Q: The target is a GNAT family N-acetyltransferase from Alphaproteobacteria, and the binder is a small designed protein. What are the starting sequences?

A: Structures and outcomes alike come from computer models, and no effect described here has been tested in the laboratory.

Target sequence: MIACLSEPMAGDGVSALPFDETLRAALKAACAEDDRIWQIYSLDFGPDGFDASIDRFVRNPLNRVFVLFEGRDLAGMSSFLGIDESRQVLEIGGTYYRPHLRGTGFNFRAKDMMLRRAFECGIRRAEFRVDVRNARSQAALARLGAVREGVIRADRITWTGHVRDTAIYSILQEEWPPARNLG

Starting binder sequence: SKTIKEVFEAFGNNMNNFPKVSKSEEFKKLIASEDVDKFEKEFTKILDKHGYAKYPPALLGAFAIIAQ

Folding the sequences together gives this model.
Amino acid sequence: MIACLSEPMAGDGVSALPFDETLRAALKAACAEDDRIWQIYSLDFGPDGFDASIDRFVRNPLNRVFVLFEGRDLAGMSSFLGIDESRQVLEIGGTYYRPHLRGTGFNFRAKDMMLRRAFECGIRRAEFRVDVRNARSQAALARLGAVREGVIRADRITWTGHVRDTAIYSILQEEWPPARNLG
Amino acid sequence: SKTIKEVFEAFGNNMNNFPKVSKSEEFKKLIASEDVDKFEKEFTKILDKHGYAKYPPALLGAFAIIAQ
């Protein structure tokens, strides 16, 4: 399971390469293109916090951090988080797309690639954990057909000191791919 | 600024996640050649041979990043 989840991925015009140090500077620069989004994230991947935040993600042996590409162009990042082999569950999170890719259908292509890999590797349940303040991400999850399961109140303290309520969404192995693309 | 040798060595190390490619004699020869002009074509052939035909765009993007 872990070895399968560690492999590079390729989908429809999107790829994921495992994070490595040769890509650090370029990913950091891509994350700096949006100076406001990090205010509603648990961790700061902006210019000042990037190195500590990426190191924290990479250090966790239950995480697999990927750099996303659209063709030859670095597109952002996303990760398999908290991989639990015994429960066959993981979270897809730590997701950032460069601003020009938002609203273009890139999210569906990236999620389709990652969900297909996760379920191929034996995952039964993919979770998504989103700040309730993040209306855009919640709408995107709904458009994917993810099921909203509830809200964990006072779930965590974000890097800004905000006590976050977290919306929990899921997609099950038997639900993917959907009967048709949701766009 | 990086030398051509440093770029090829760094990219060779980036390929450790693709052990069928990184351990192949043709890849080792390509890295040792330091041949920027032939790199894309020869690397694409190596990837295709080892079942990675979908990866030249992303991996060529990574090469360009390392070369900066």

Q: Trial 1 makes one substitution in the binder's helix 5, Leu59 to Ile. How does it compare with the starting design?

A: It is expected to be a much weaker binder, so the starting design remains the incumbent. Leu59 rests against the target's Leu17, and Ile59 still does. The backbone of the binder's Ala58 even gains a hydrogen bond with the backbone of the target's Gly71. Both side chains are greasy and equal in size, differing only in where they branch, so the listed contacts don't explain so large a drop.

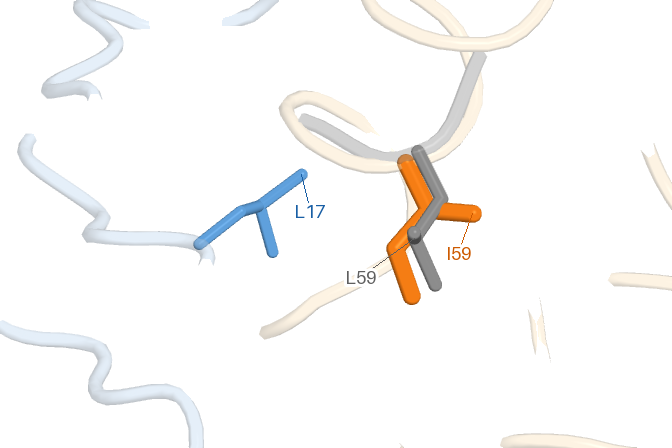
Close-up of Leu59 to Ile, with the old side chain in gray, the new one in orange and the target's Leu17 in blue. The close-ups each come from a single predicted structure, whose polar contacts are dashed; a bond that most other predictions lack is treated as absent in the text.

Q: Trial 2 changes helix 4 of the binder, Phe43 to Leu. What is the prediction?

A: This substitution is expected to help, and the design carrying Leu43 becomes the incumbent. Neither Phe43 nor Leu43 has a lasting contact with the target, so any benefit must be indirect. The one recorded change is elsewhere: the binder's Asn17, already against the target's Pro18, now also touches Pro8. Whether that accounts for the gain is unclear.

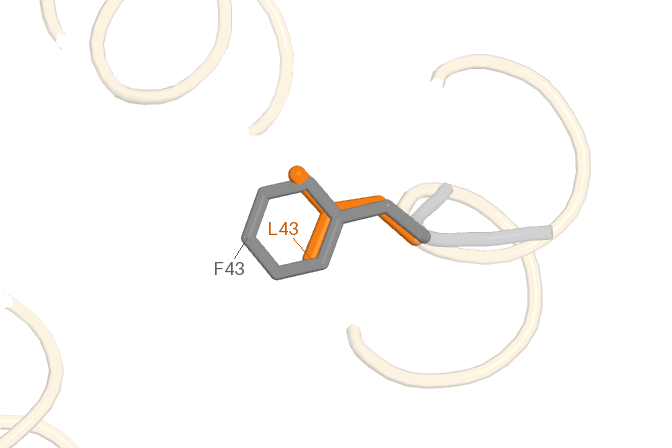
Close-up of Phe43 to Leu, with no target residue close enough to be drawn.

Q: Trial 3 goes to helix 5, Tyr55 to Phe. What does removing the hydroxyl do?

A: Very little: the variant is expected to bind about as well as the incumbent, which stays in place. In the incumbent, the Tyr55 side chain hydrogen-bonds to the backbone of the target's Pro8, Met9 and Ala10 and also lies against all three. Phe55 loses the hydrogen bonds but keeps every one of those packing contacts. The likely inference is that the aromatic ring matters more here than the hydroxyl.

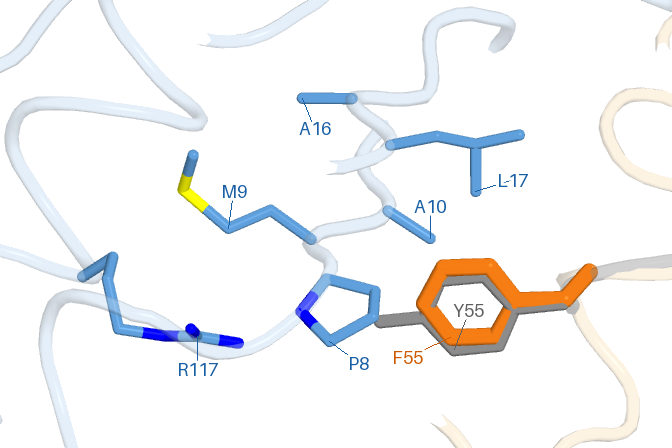
Close-up of Tyr55 to Phe, with the target's Pro8, Met9, Ala10, Ala16, Leu17 and Arg117.

Q: Trial 4 shortens an acidic side chain in helix 4, Glu40 to Asp. Does the length matter?

A: Apparently not; no real change in binding is expected, and the incumbent keeps Glu40. Glu40 forms a salt bridge with the target's Arg72, and Asp40 forms it too. Both side chains carry a negative charge to set against the positive arginine, which probably explains the even result.

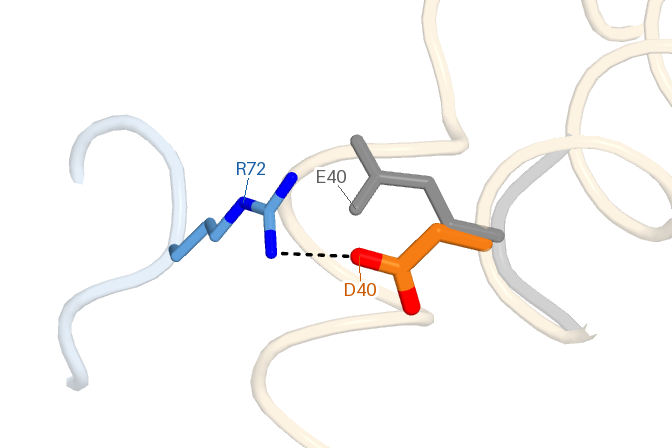
Close-up of Glu40 to Asp, with the target's Arg72.

Q: Trial 5 makes two substitutions together: Phe18 to His in a binder loop and Ala62 to Glu in helix 5. What happens?

A: The pair is expected to hurt badly, and the incumbent is unchanged. Phe18 normally sits against the target's Pro8 and Leu17, while Ala62 only grazes Leu17, Leu23 and Phe69. For the double variant the model can't settle on a reliable placement, so there are no new contacts to interpret. Both changes bring more polar side chains to a greasy area, a plausible cause, but the trial can't say which one does the harm.

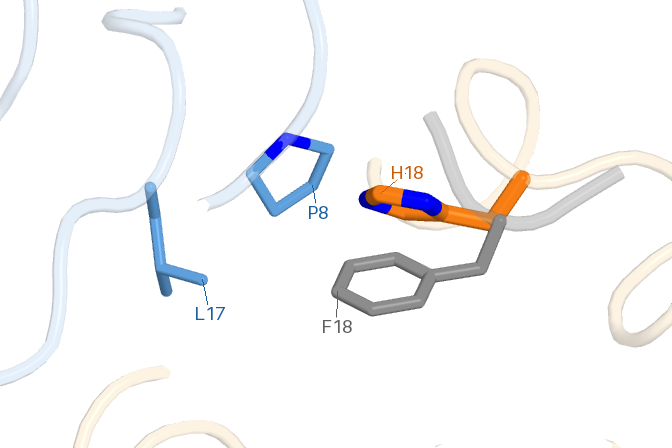
Close-up of Phe18 to His, laid onto the earlier design's pose, with the target's Pro8 and Leu17.

Q: Trial 6 replaces a proline in helix 5, Pro57 to Val. Is that an improvement?

A: No, the variant is expected to be a weaker binder, and Pro57 stays in the incumbent. Pro57 lies against the target's Gly71; Val57 does so as well and adds contact with Arg72. The binder's Tyr52 also picks up a hydrogen bond to Glu7 and contact with Pro8. Against that, Asn17 loses Pro8, Phe18 loses Leu17, and Tyr55 loses its hydrogen bond to the backbone of Ala10. Those losses elsewhere may outweigh the local gains.

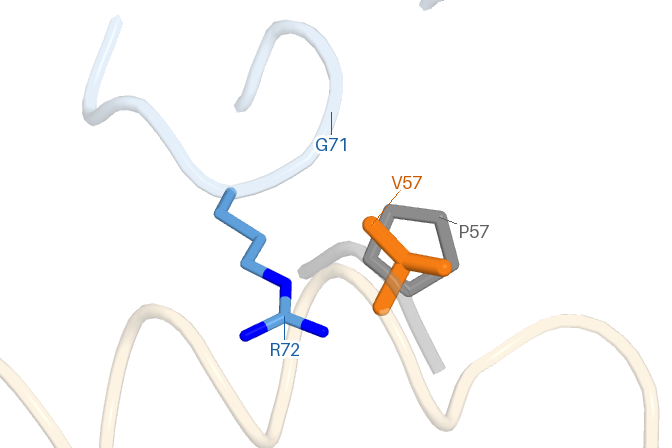
Close-up of Pro57 to Val, with the target's Gly71 and Arg72.

Q: Trial 7 pairs Lys41 to Glu in helix 4 with Pro57 to Asp in helix 5. How does the pair fare?

A: Together they are expected to hurt, so neither is carried forward. Position 41 has no lasting target contact with either side chain. At position 57, Asp keeps the contact with the target's Gly71 and gains both contact and a salt bridge with Arg72, a sensible match of opposite charges. The contacts therefore don't explain the weaker prediction, and the trial can't assign it to either substitution.

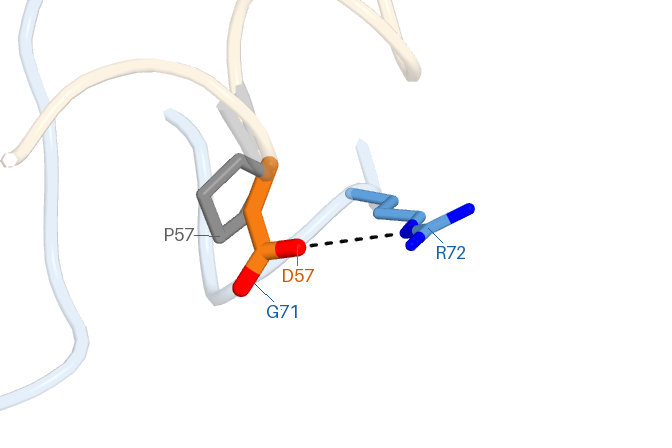
Close-up of Pro57 to Asp, with the target's Gly71 and Arg72.

Q: Trial 8 returns to position 55 in helix 5, this time Tyr55 to Glu. What does an acid do there?

A: It is expected to make a much weaker binder, and the incumbent keeps its tyrosine. Tyr55 contacts the target's Pro8, Met9 and Ala10 and hydrogen-bonds to their backbone; Glu55 retains only the contact with Ala10. Asn17 also loses Pro8. New contacts from Phe18 to Pro18 and from Tyr52 to Glu7 and Pro8 don't make up for it in the prediction. Since Phe was tolerated here, the missing aromatic ring is a likely reason.

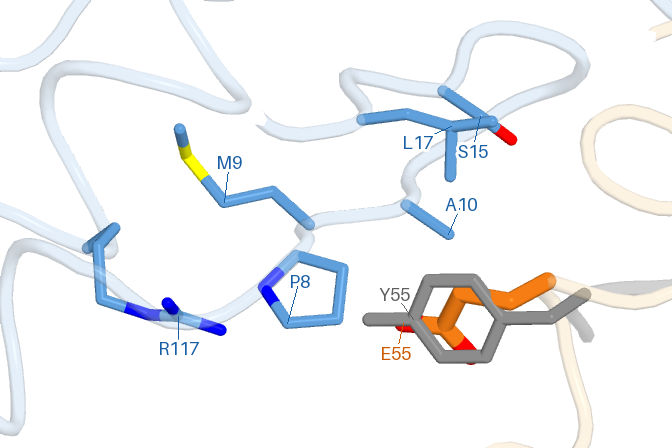
Close-up of Tyr55 to Glu, with the target's Pro8, Met9, Ala10, Ser15, Leu17 and Arg117.

Q: Trial 9 enlarges a greasy side chain near the end of helix 5, Ile65 to Phe. Does the extra bulk pay off?

A: Quite the reverse: this substitution is expected to hurt a great deal, and Ile65 stays. Ile65 nestles among the target's Leu23, Ala26, Phe69 and Leu74, whereas Phe65 touches only Ala26 and Leu74. Both residues are hydrophobic, so size and shape are the likelier problem.

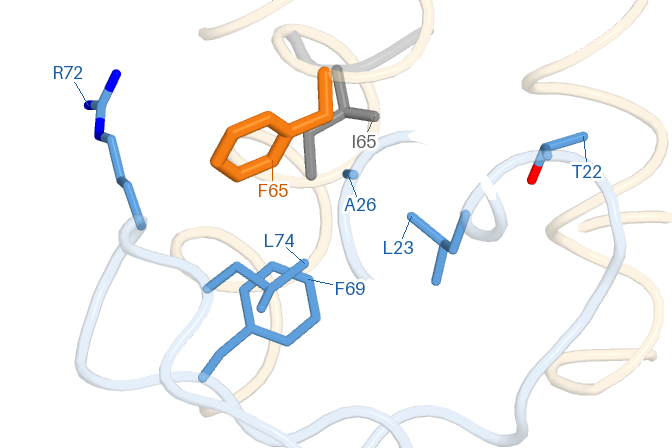
Close-up of Ile65 to Phe, with the target's Thr22, Leu23, Ala26, Phe69, Arg72 and Leu74.

Q: Trial 10 combines two helix 5 substitutions, Tyr55 to His and Leu60 to Arg. What is expected?

A: A much weaker binder, with the incumbent left as it was. Tyr55 brings its contacts and hydrogen bonds along Pro8, Met9 and Ala10, while Leu60 makes only slight contact with the target's Arg72. The double variant has no dependable modelled placement, so its own contacts can't be read. Arg60 would put a positive charge near another one, a possible source of trouble, but the two effects can't be separated.

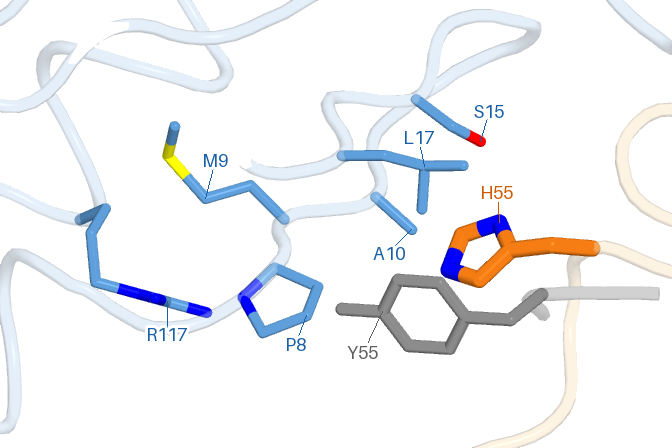
Close-up of Tyr55 to His, laid onto the earlier design's pose, with the target's Pro8, Met9, Ala10, Ser15, Leu17 and Arg117.

Q: Trial 11 joins Asn14 to Leu in helix 1 with Pro57 to Asp in helix 5. How does this pair compare?

A: It is expected to be a stronger binder, and both substitutions enter the incumbent. Asn14 lightly touches the target's Asp20 and Thr22; Leu14 makes firmer contact with Asp20 and Leu23. Asp57 keeps Gly71 and adds contact and a salt bridge with Arg72, while Asn17 loses Pro8. A greasy side chain meeting Leu23 is a reasonable source of benefit, but neither substitution is tested alone, so the credit is shared.

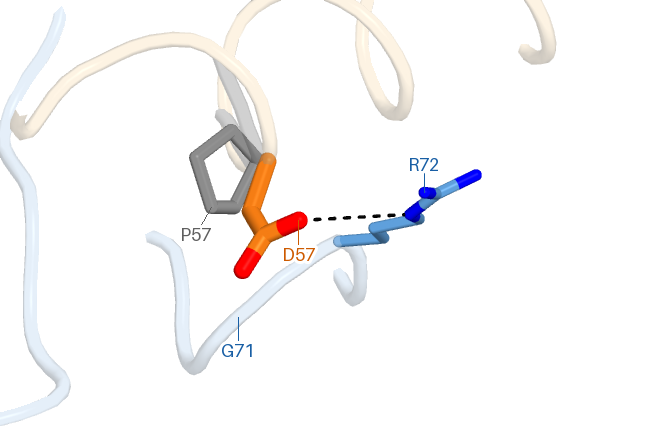
Close-up of Pro57 to Asp, with the target's Gly71 and Arg72.

Q: Trial 12 changes Lys54 to Ile in a loop and Ala58 to Arg in helix 5. What does the new incumbent make of them?

A: The two together are expected to hurt severely, and both are dropped. Lys54 lies against the target's Ala10, and the small Ala58 fits against Leu17 and Phe69. With both changed, the model finds no trustworthy placement. A large, charged arginine is an awkward replacement for alanine beside greasy residues, though the trial doesn't isolate its effect from that of Ile54.

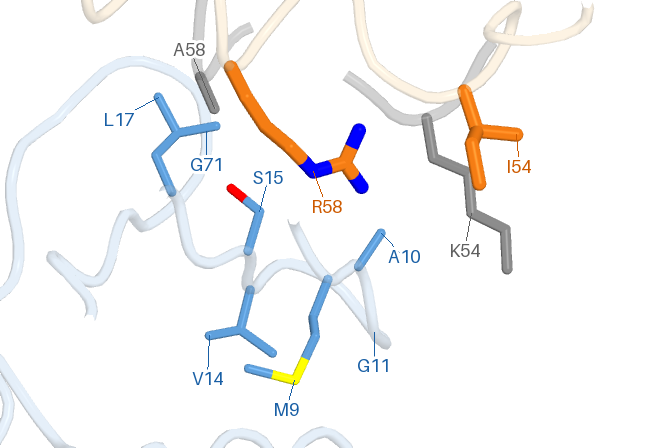
Close-up of Ala58 to Arg and Lys54 to Ile, with the target's Met9, Ala10, Gly11, Val14, Ser15, Leu17 and Gly71.

Q: Trial 13 repeats Tyr55 to Phe, now with Leu14 and Asp57 present. Does the new setting matter?

A: It doesn't seem to: binding is again expected to be about equal, and the incumbent keeps Tyr55. As before, the side chain's hydrogen bonds to the backbone of Pro8, Met9 and Ala10 disappear while its contacts with all three persist. That supports the inference that the ring does most of the work.

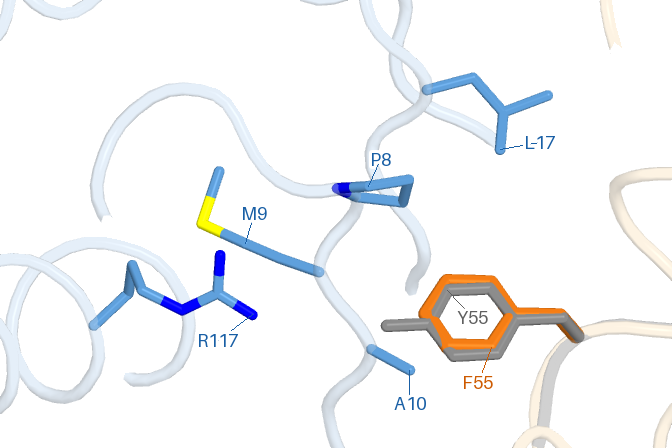
Close-up of Tyr55 to Phe in the newer incumbent, with the target's Pro8, Met9, Ala10, Leu17 and Arg117.

Q: Trial 14 puts the largest side chain in place of the smallest, Gly61 to Trp in helix 5. What follows?

A: The variant is expected to be a far weaker binder, so Gly61 stays. Gly61 barely meets the target's Phe69 and Arg72. Trp61 touches Ala26, Phe69, Arg72 and Leu74 and hydrogen-bonds to the backbone of Arg72. Yet Ile65 loses Leu23, Phe69 and Leu74, which suggests that the bulky ring displaces a better-fitting neighbour.

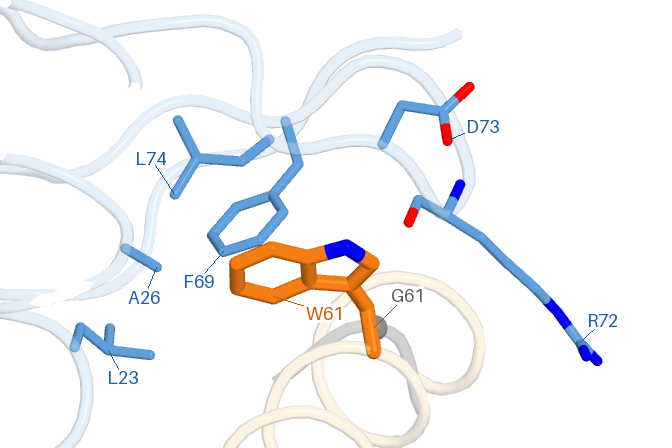
Close-up of Gly61 to Trp, with the target's Leu23, Ala26, Phe69, Arg72, Asp73 and Leu74.

Q: Trial 15 turns to helix 1, Ile4 to Thr. Does it register?

A: Hardly; it is expected to leave binding much the same, and the incumbent retains Ile4. Neither side chain has a lasting contact with the target, which fits the flat result.

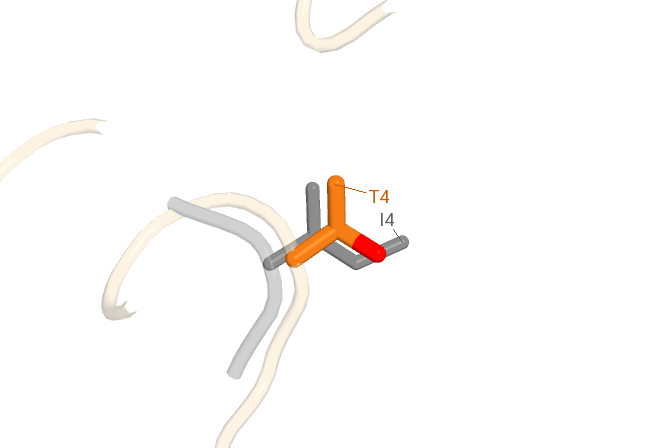
Close-up of Ile4 to Thr, with no target residue close enough to be drawn.

Q: Trial 16 stays in helix 1, Asn17 to Val. What is the effect?

A: This one is expected to help, and Val17 joins the incumbent. Asn17 touches only the target's Pro18 there, while Val17 reaches both Pro8 and Pro18. Ala58 gives up its contact with Leu17 in exchange. A nonpolar side chain probably suits the two prolines better than a polar one.

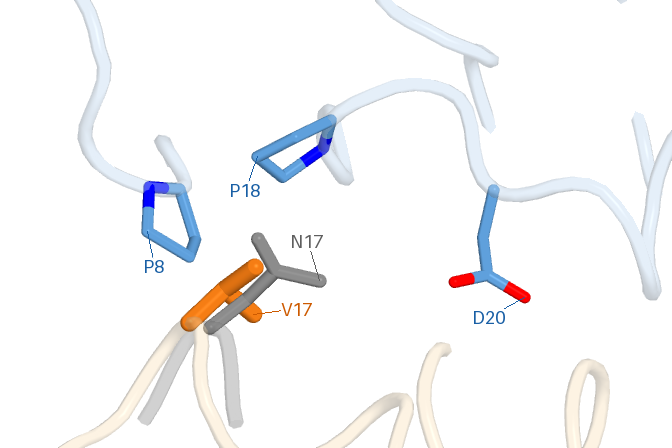
Close-up of Asn17 to Val, with the target's Pro8, Pro18 and Asp20.

Q: Trial 17 swaps one flexible greasy side chain for another in helix 5, Leu60 to Met. Any difference?

A: None of note is expected, and the incumbent keeps Leu60. Both side chains rest against the target's Arg72, and their similar size and character likely make them interchangeable.

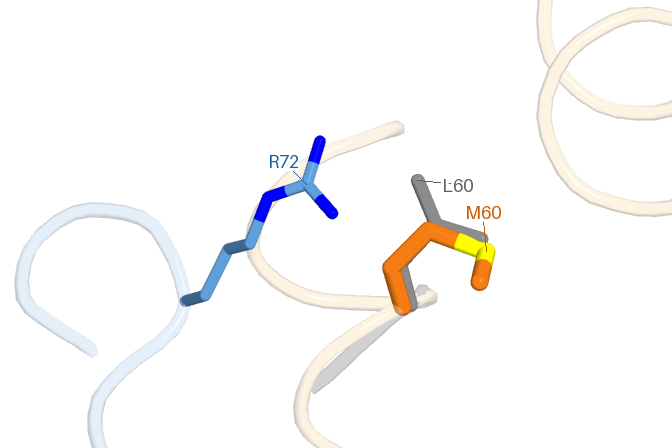
Close-up of Leu60 to Met, with the target's Arg72.

Q: Which design stands as the overall best?

A: It is the one from trial 16, carrying Leu14, Val17, Leu43 and Asp57. It is predicted to be a much stronger binder than the starting design, and its modelled interface is a confident one.

Final binder sequence: SKTIKEVFEAFGNLMNVFPKVSKSEEFKKLIASEDVDKFEKELTKILDKHGYAKYPDALLGAFAIIAQ

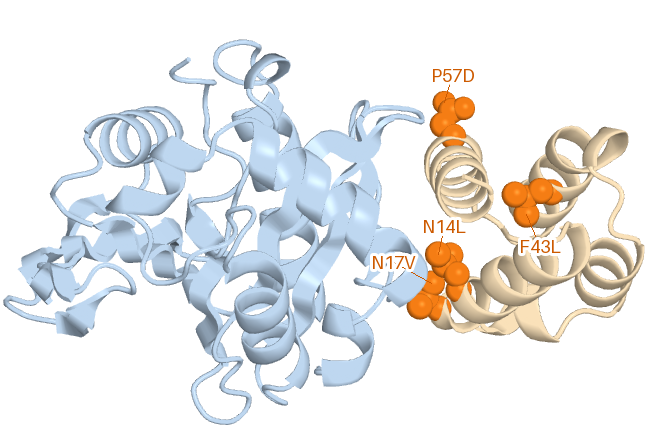
The whole final complex, with the target in pale blue, the binder in pale orange and the side chains that differ from the start as orange spheres.

Q: What, then, does this target want from a binder?

A: The predictions favor a mostly greasy helix 5 that fits closely. Position 65 wants isoleucine among the target's Leu23, Ala26, Phe69 and Leu74, and phenylalanine is disfavored. Position 61 should stay glycine rather than tryptophan. Position 59 favors leucine over isoleucine, for reasons the contacts leave open. Position 55 wants an aromatic ring against Pro8, Met9 and Ala10; Tyr and Phe look equivalent, while Glu is strongly disfavored. Leucine or methionine serves at position 60.

Around the target's Arg72, an acid at position 40 is favored, either Glu or Asp. Asp57 offers a second salt bridge, but it appears in one stronger pair and one weaker pair, so its own value is unsettled; Val57 is disfavored. In helix 1, Val17 suits Pro8 and Pro18, and Leu14 looks promising, though it was tried only alongside Asp57. Leu43 is favored without touching the target.

The predictions also advise caution with polar or charged replacements at Phe18, Ala58 and Ala62. Each was changed only as part of a pair, so the individual blame remains open.